The target is a MmcQ/YjbR family DNA-binding protein from Bacteroidota.

Target sequence (residues unprefixed): MITTETFRKLALSFPGTMEAPHFDRAAFKVINKRIFATMHEASSMVNIKLSPADQPVYCSFDDAAVYPVPNKWGQQGWTTFELKKIPEALALDALNTAYNDVFKKK

Starting antibody Fv (heavy chain H: and light chain L:, each numbered sequentially): VH: QVQLVQSGAEVKKPGASVKVSCKASGYTSDLDKMHWVRQAPGQGLEWMGRIILETGKTKYAPRLQDRVTMTRDTSTSTVYMELSSLRSEDTAVYYCARATFRPYSRWYWGQGTTVTVSS VL: DVVMTQSPLSLPVTLGQPASISCKSSQSLVLNNGKSRLNWFQQRPGQSPRRLIYEVYNRDSGVPDRFSGSGSGTDFTLKISRVEAEDVGVYYCMQLTHHGYTFGQGTRLEIK

All structures and effects described here are computed predictions, and none has been confirmed by experiment.

## Mutant 1

What does L:p.Arg37Trp, in CDR-L1, do to the starting design?

Predicted affinity is higher, and this mutant becomes the template, the best design so far. L:Arg37 rested against Ser60, whereas tryptophan also covers Pro56, so its broad ring may suit this helix surface. The antibody shifts too, bringing L:Asn33 against Pro56 and H:Lys57 into a salt bridge with Asp62.

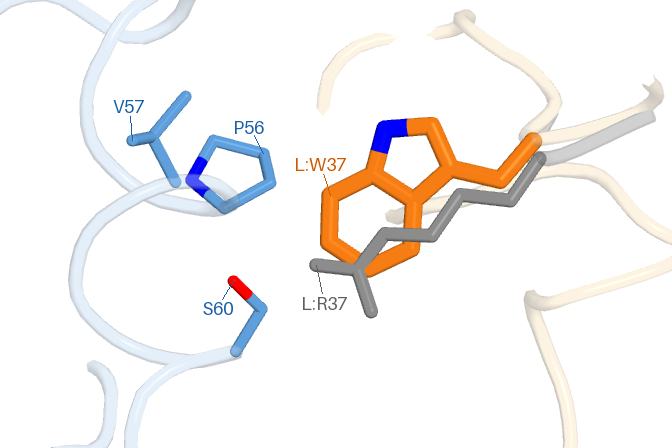
L:p.Arg37Trp near Pro56, Val57 and Ser60, overlaid in the new pose, with the old side chain gray, the new orange and target residues blue. Each close-up shows one of several predicted models, with close polar atoms joined by dashes; a bond that most other predictions lack is treated as absent in the text.

## Mutant 2

How does H:p.Phe101Lys, in CDR-H3, fare?

It is predicted to be severely damaging. H:Phe101 lies against Val57, Tyr58 and Leu90, a hydrophobic patch where burying a charge is probably costly. The mutant cannot be placed reliably on the target.

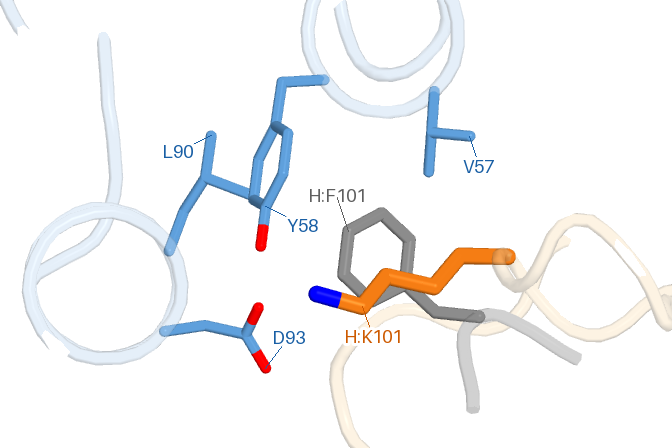
H:p.Phe101Lys laid onto the template's pose, with Val57, Tyr58, Leu90 and Asp93.

## Mutant 3

What follows from pairing H:p.Ile52Glu with H:p.Lys57Arg in CDR-H2?

Predicted affinity is lower. H:Glu52 loses isoleucine's packing against Phe61, and H:Arg57 only grazes Lys85 and Pro87 instead of pairing with Asp62. The antibody shifts, and L:Asn33 and L:Trp37 leave Pro56. Glutamate seems a poor partner for Phe61, although neither mutation is tested alone.

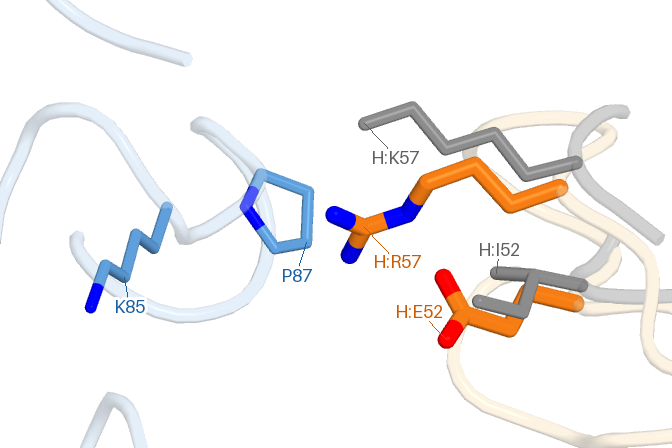
H:p.Ile52Glu and H:p.Lys57Arg, overlaid in the new pose, with Lys85 and Pro87.

## Mutant 4

What happens when H:p.Arg102Val in CDR-H3 joins L:p.Asn33Ile in CDR-L1?

By the model, this mutant is far less likely to bind. In the template, H:Arg102 hydrogen-bonds to Tyr58 and forms a salt bridge with Asp93, while L:Asn33 touches Pro56. Valine cannot supply arginine's polar bonds, but the new placement is uncertain and either mutation could be responsible.

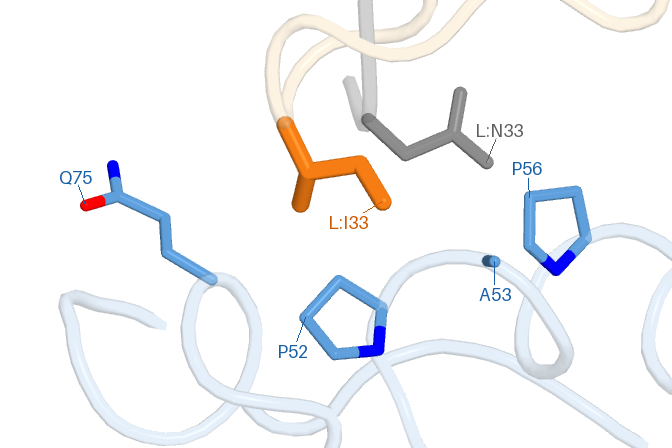
L:p.Asn33Ile with Pro52, Ala53, Pro56 and Gln75.

## Mutant 5

What is the effect of H:p.Tyr104Leu in CDR-H3?

It is predicted to diminish binding sharply. H:Tyr104 leans on Val57 and hydrogen-bonds to Ser60. Leucine lacks both the ring and the hydroxyl, which may explain why no dependable pose emerges.

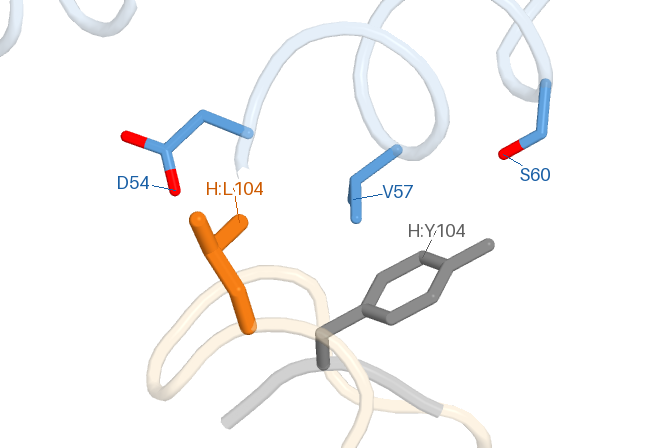
H:p.Tyr104Leu beside Asp54, Val57 and Ser60.

## Mutant 6

How do H:p.Leu31Trp in CDR-H1 and H:p.Lys57Asp in CDR-H2 act together?

Predicted affinity is much lower, and the complex is poorly defined. Tryptophan may be too bulky for leucine's place against Phe61, Ala89 and Leu90. Aspartate, meanwhile, could turn the salt bridge with Asp62 into repulsion.

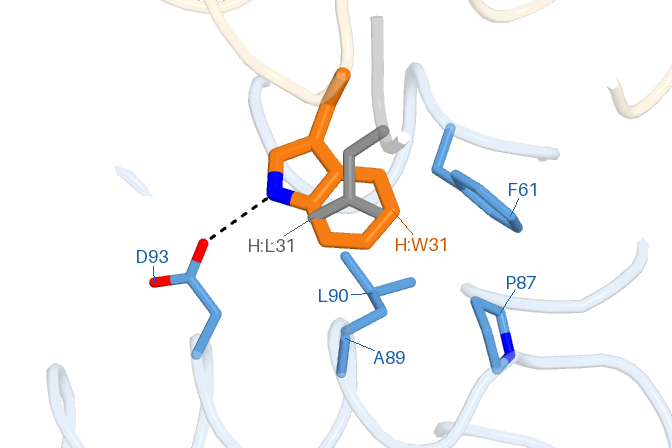
H:p.Leu31Trp among Phe61, Pro87, Ala89, Leu90 and Asp93.

## Mutant 7

Where does H:p.Lys59Asn, in CDR-H2, leave the design?

It is much less likely to bind, by the model. H:Lys59 forms a salt bridge with Asp63 in a target loop. The shorter, neutral asparagine presumably cannot replace that attraction, though its own contacts are unresolved.

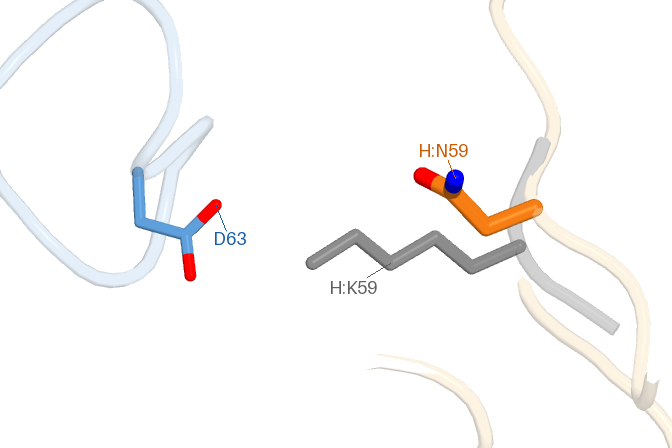
H:p.Lys59Asn with Asp63.

## Mutant 8

What comes of H:p.Leu31Val in CDR-H1 with L:p.Asn33Met in CDR-L1?

The pair is predicted to be highly damaging and yields no trustworthy pose. Valine may fall short of Phe61, Ala89 and Leu90, or methionine may fit poorly beside Pro56. Their effects cannot be separated.

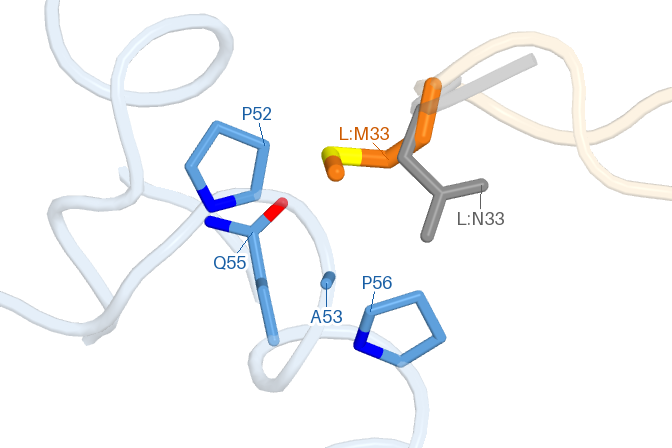
L:p.Asn33Met laid onto the template's pose, with Pro52, Ala53, Gln55 and Pro56.

## Mutant 9

How does L:p.Asn33Ser alone compare with the template?

Its predicted affinity is lower, so mutant 1 remains the template. Serine touches Pro56 just as asparagine does, and the contacts do not explain the difference.

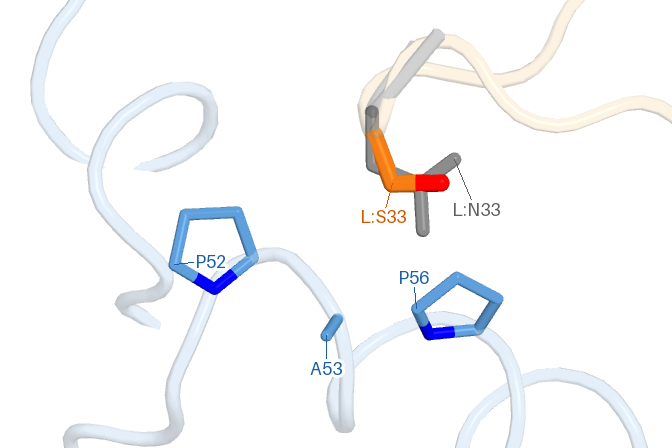
L:p.Asn33Ser near Pro52, Ala53 and Pro56.

## Mutant 10

What if H:p.Lys57Arg comes with H:p.Thr100Gly in CDR-H3?

The combination is predicted to boost binding greatly and becomes the template. H:Arg57 keeps the Asp62 salt bridge and also lies against Asp62 and Lys85, despite the latter's like charge. Neither H:Thr100 nor H:Gly100 touches the target consistently, though glycine might let the loop settle differently.

Elsewhere, H:Leu31 reaches Pro87, H:Ile52 reaches Asp62 and H:Lys33 hydrogen-bonds to the Phe61 backbone, while H:Tyr104 leaves Val57. The credit belongs to the mutations jointly.

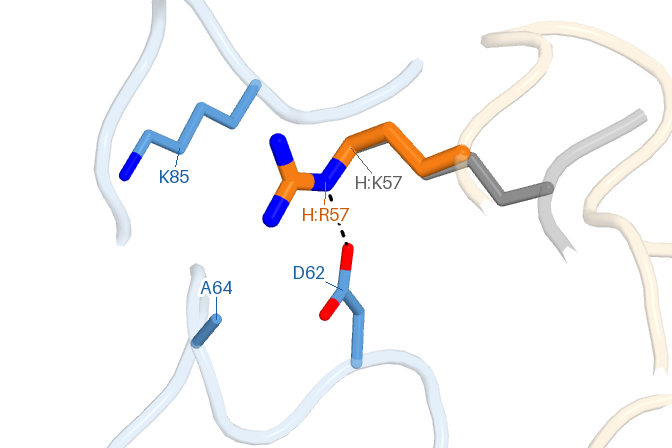
H:p.Lys57Arg with Asp62, Ala64 and Lys85.

## Mutant 11

What do H:p.Ile52Leu in CDR-H2 and L:p.Gly100Pro in CDR-L3 bring?

They are predicted to be tolerated, with little change, and the template stays. Leucine, similarly hydrophobic, preserves isoleucine's contacts with Phe61 and Asp62, although H:Arg57 loses its packing against Asp62. Neither L:Gly100 nor L:Pro100 makes lasting contact with the target.

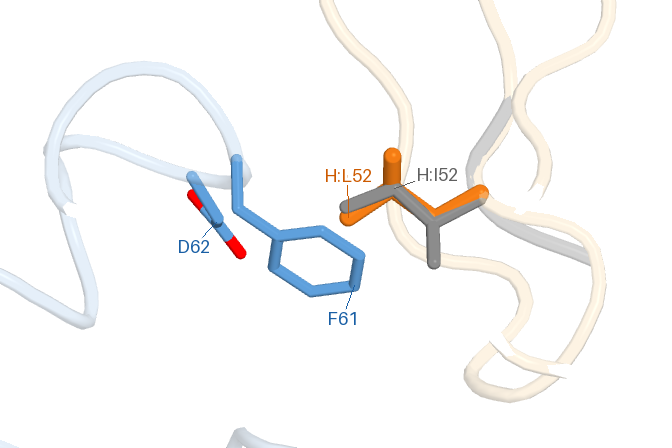
H:p.Ile52Leu beside Phe61 and Asp62.

## Mutant 12

How does the template respond to H:p.Arg57His with H:p.Arg102Asp?

Predicted affinity is far lower. H:His57 still touches Lys85 but holds Asp62 by a hydrogen bond instead of a salt bridge. H:Asp102 loses the bonds to Tyr58 and Asp93, merely brushing Val57 and Ser60, and H:Thr55 leaves Pro87. Reversing the charge that faced Asp93 is a plausible cause, but it is not isolated.

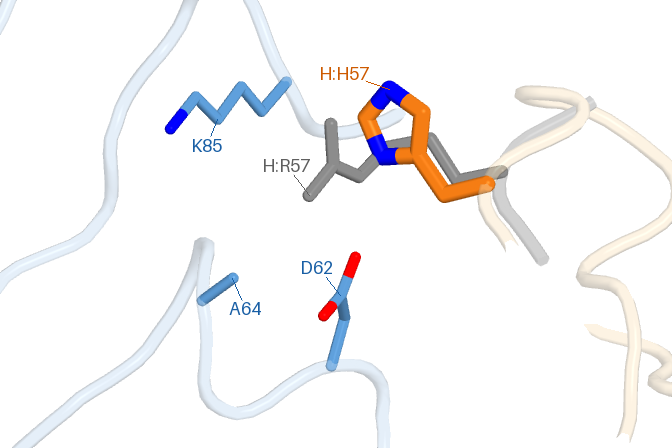
H:p.Arg57His with Asp62, Ala64 and Lys85.

## Mutant 13

What results from H:p.Leu31Glu together with H:p.Phe101Ile?

They are predicted to diminish binding steeply. H:Glu31 keeps Phe61 and Leu90 but loses Pro87 and Ala89, and it puts negative charge near Asp93. H:Ile101 retains Val57, Tyr58 and Phe61 without reaching Leu90, and H:Thr55 again leaves Pro87. Repulsion and thinner hydrophobic packing may both contribute.

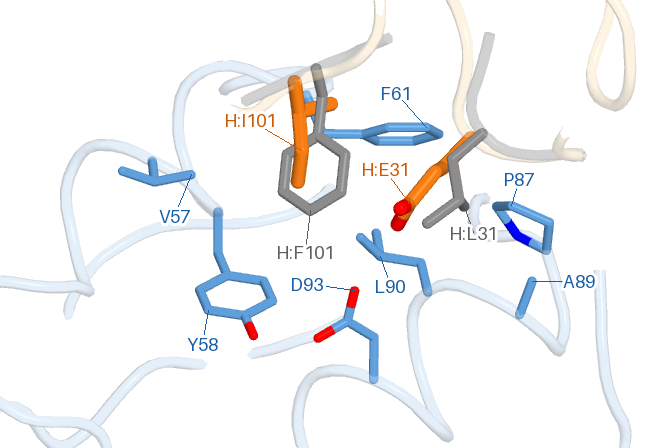
H:p.Leu31Glu and H:p.Phe101Ile with Val57, Tyr58, Phe61, Pro87, Ala89, Leu90 and Asp93.

## Mutant 14

How does H:p.Leu53Pro in CDR-H2 fare alongside L:p.Gly100Pro?

The pair is predicted to be advantageous, and both mutations enter the template. Neither position engages the target steadily before or after, so the contacts offer no explanation. Proline restricts the backbone and might stabilize a useful loop shape.

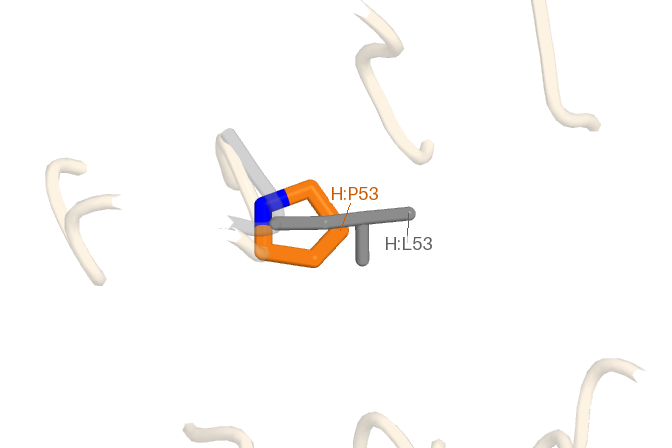
H:p.Leu53Pro, with no target residue close enough to draw.

## Mutant 15

What happens when H:p.Ile52Leu accompanies H:p.Arg57Ser?

Predicted affinity is about the same, and neither is carried forward. H:Leu52 keeps the contacts with Phe61 and Asp62. H:Ser57 trades the Asp62 salt bridge for a hydrogen bond and no longer touches Lys85, while H:Lys33 loses its bond to the Phe61 backbone. Relief from repulsion by Lys85 may offset these losses.

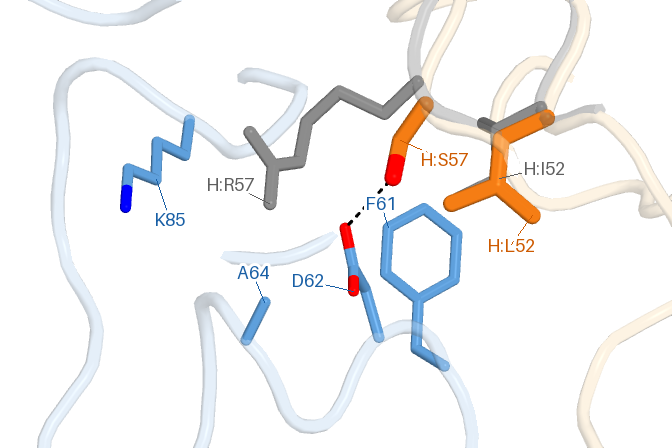
H:p.Ile52Leu and H:p.Arg57Ser with Phe61, Asp62, Ala64 and Lys85.

## Mutant 16

What is the effect of H:p.Arg50Phe with H:p.Lys59Arg in CDR-H2?

By the model, this mutant is about as likely to bind, and the template is kept. H:Phe50 gives up a salt bridge with Asp62 and only skims Phe61, while H:Arg59 maintains the bridge to Asp63. H:Arg50 may be dispensable here because H:Arg57 also pairs with Asp62.

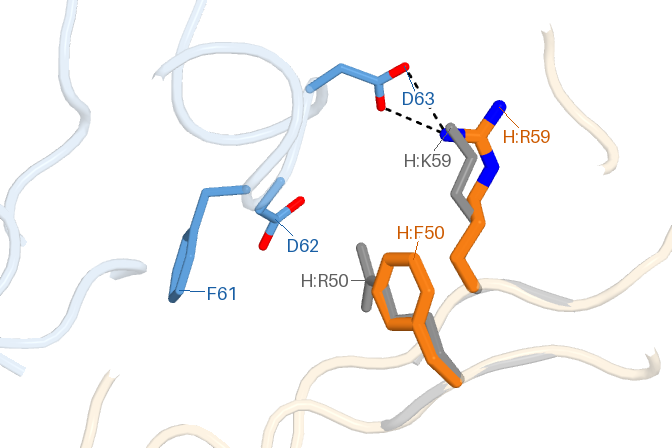
H:p.Arg50Phe and H:p.Lys59Arg with Phe61, Asp62 and Asp63.

## What the predictions favor

Mutant 14 is the best overall, with far higher predicted affinity than the start and a confidently modelled interface. It carries H:p.Leu53Pro, H:p.Lys57Arg, H:p.Thr100Gly, L:p.Arg37Trp and L:p.Gly100Pro.

Its sequence: VH: QVQLVQSGAEVKKPGASVKVSCKASGYTSDLDKMHWVRQAPGQGLEWMGRIIPETGRTKYAPRLQDRVTMTRDTSTSTVYMELSSLRSEDTAVYYCARAGFRPYSRWYWGQGTTVTVSS VL: DVVMTQSPLSLPVTLGQPASISCKSSQSLVLNNGKSWLNWFQQRPGQSPRRLIYEVYNRDSGVPDRFSGSGSGTDFTLKISRVEAEDVGVYYCMQLTHHPYTFGQGTRLEIK

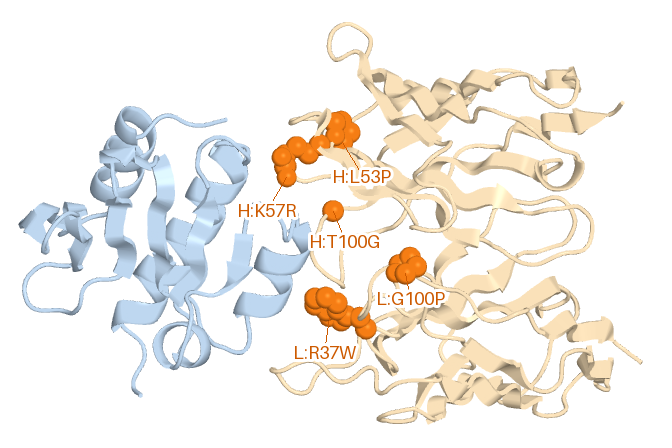
The whole final complex, with the target pale blue, the antibody pale orange and side chains that differ from the start as orange spheres.

The predictions favor hydrophobic cover for the target's helices: aromatic H:Phe101 over Val57, Tyr58, Phe61 and Leu90, H:Leu31 between Phe61 and Leu90, isoleucine or leucine at H:52, and L:Trp37 over Pro56, Val57 and Ser60. Beside Pro56, L:Asn33 is preferred to serine.

Around this patch, they favor positive partners for the target's acids: H:Arg102 for Asp93, lysine or arginine at H:59 for Asp63, and H:Arg57 for Asp62, though serine is tolerated there alongside H:Leu52. H:Lys33 bonds to the backbone of Ser60 and Phe61. Away from the target, H:Gly100, H:Pro53 and L:Pro100 are supported only as members of paired mutations.

The predictions argue against putting charge at H:31, H:52 or H:101, resizing H:Leu31, or removing the positive charge at H:59 or H:102, although among these only H:101 and H:59 are tested singly. They also disfavor replacing H:Tyr104 with leucine, even though it makes no steady contact in the final complex.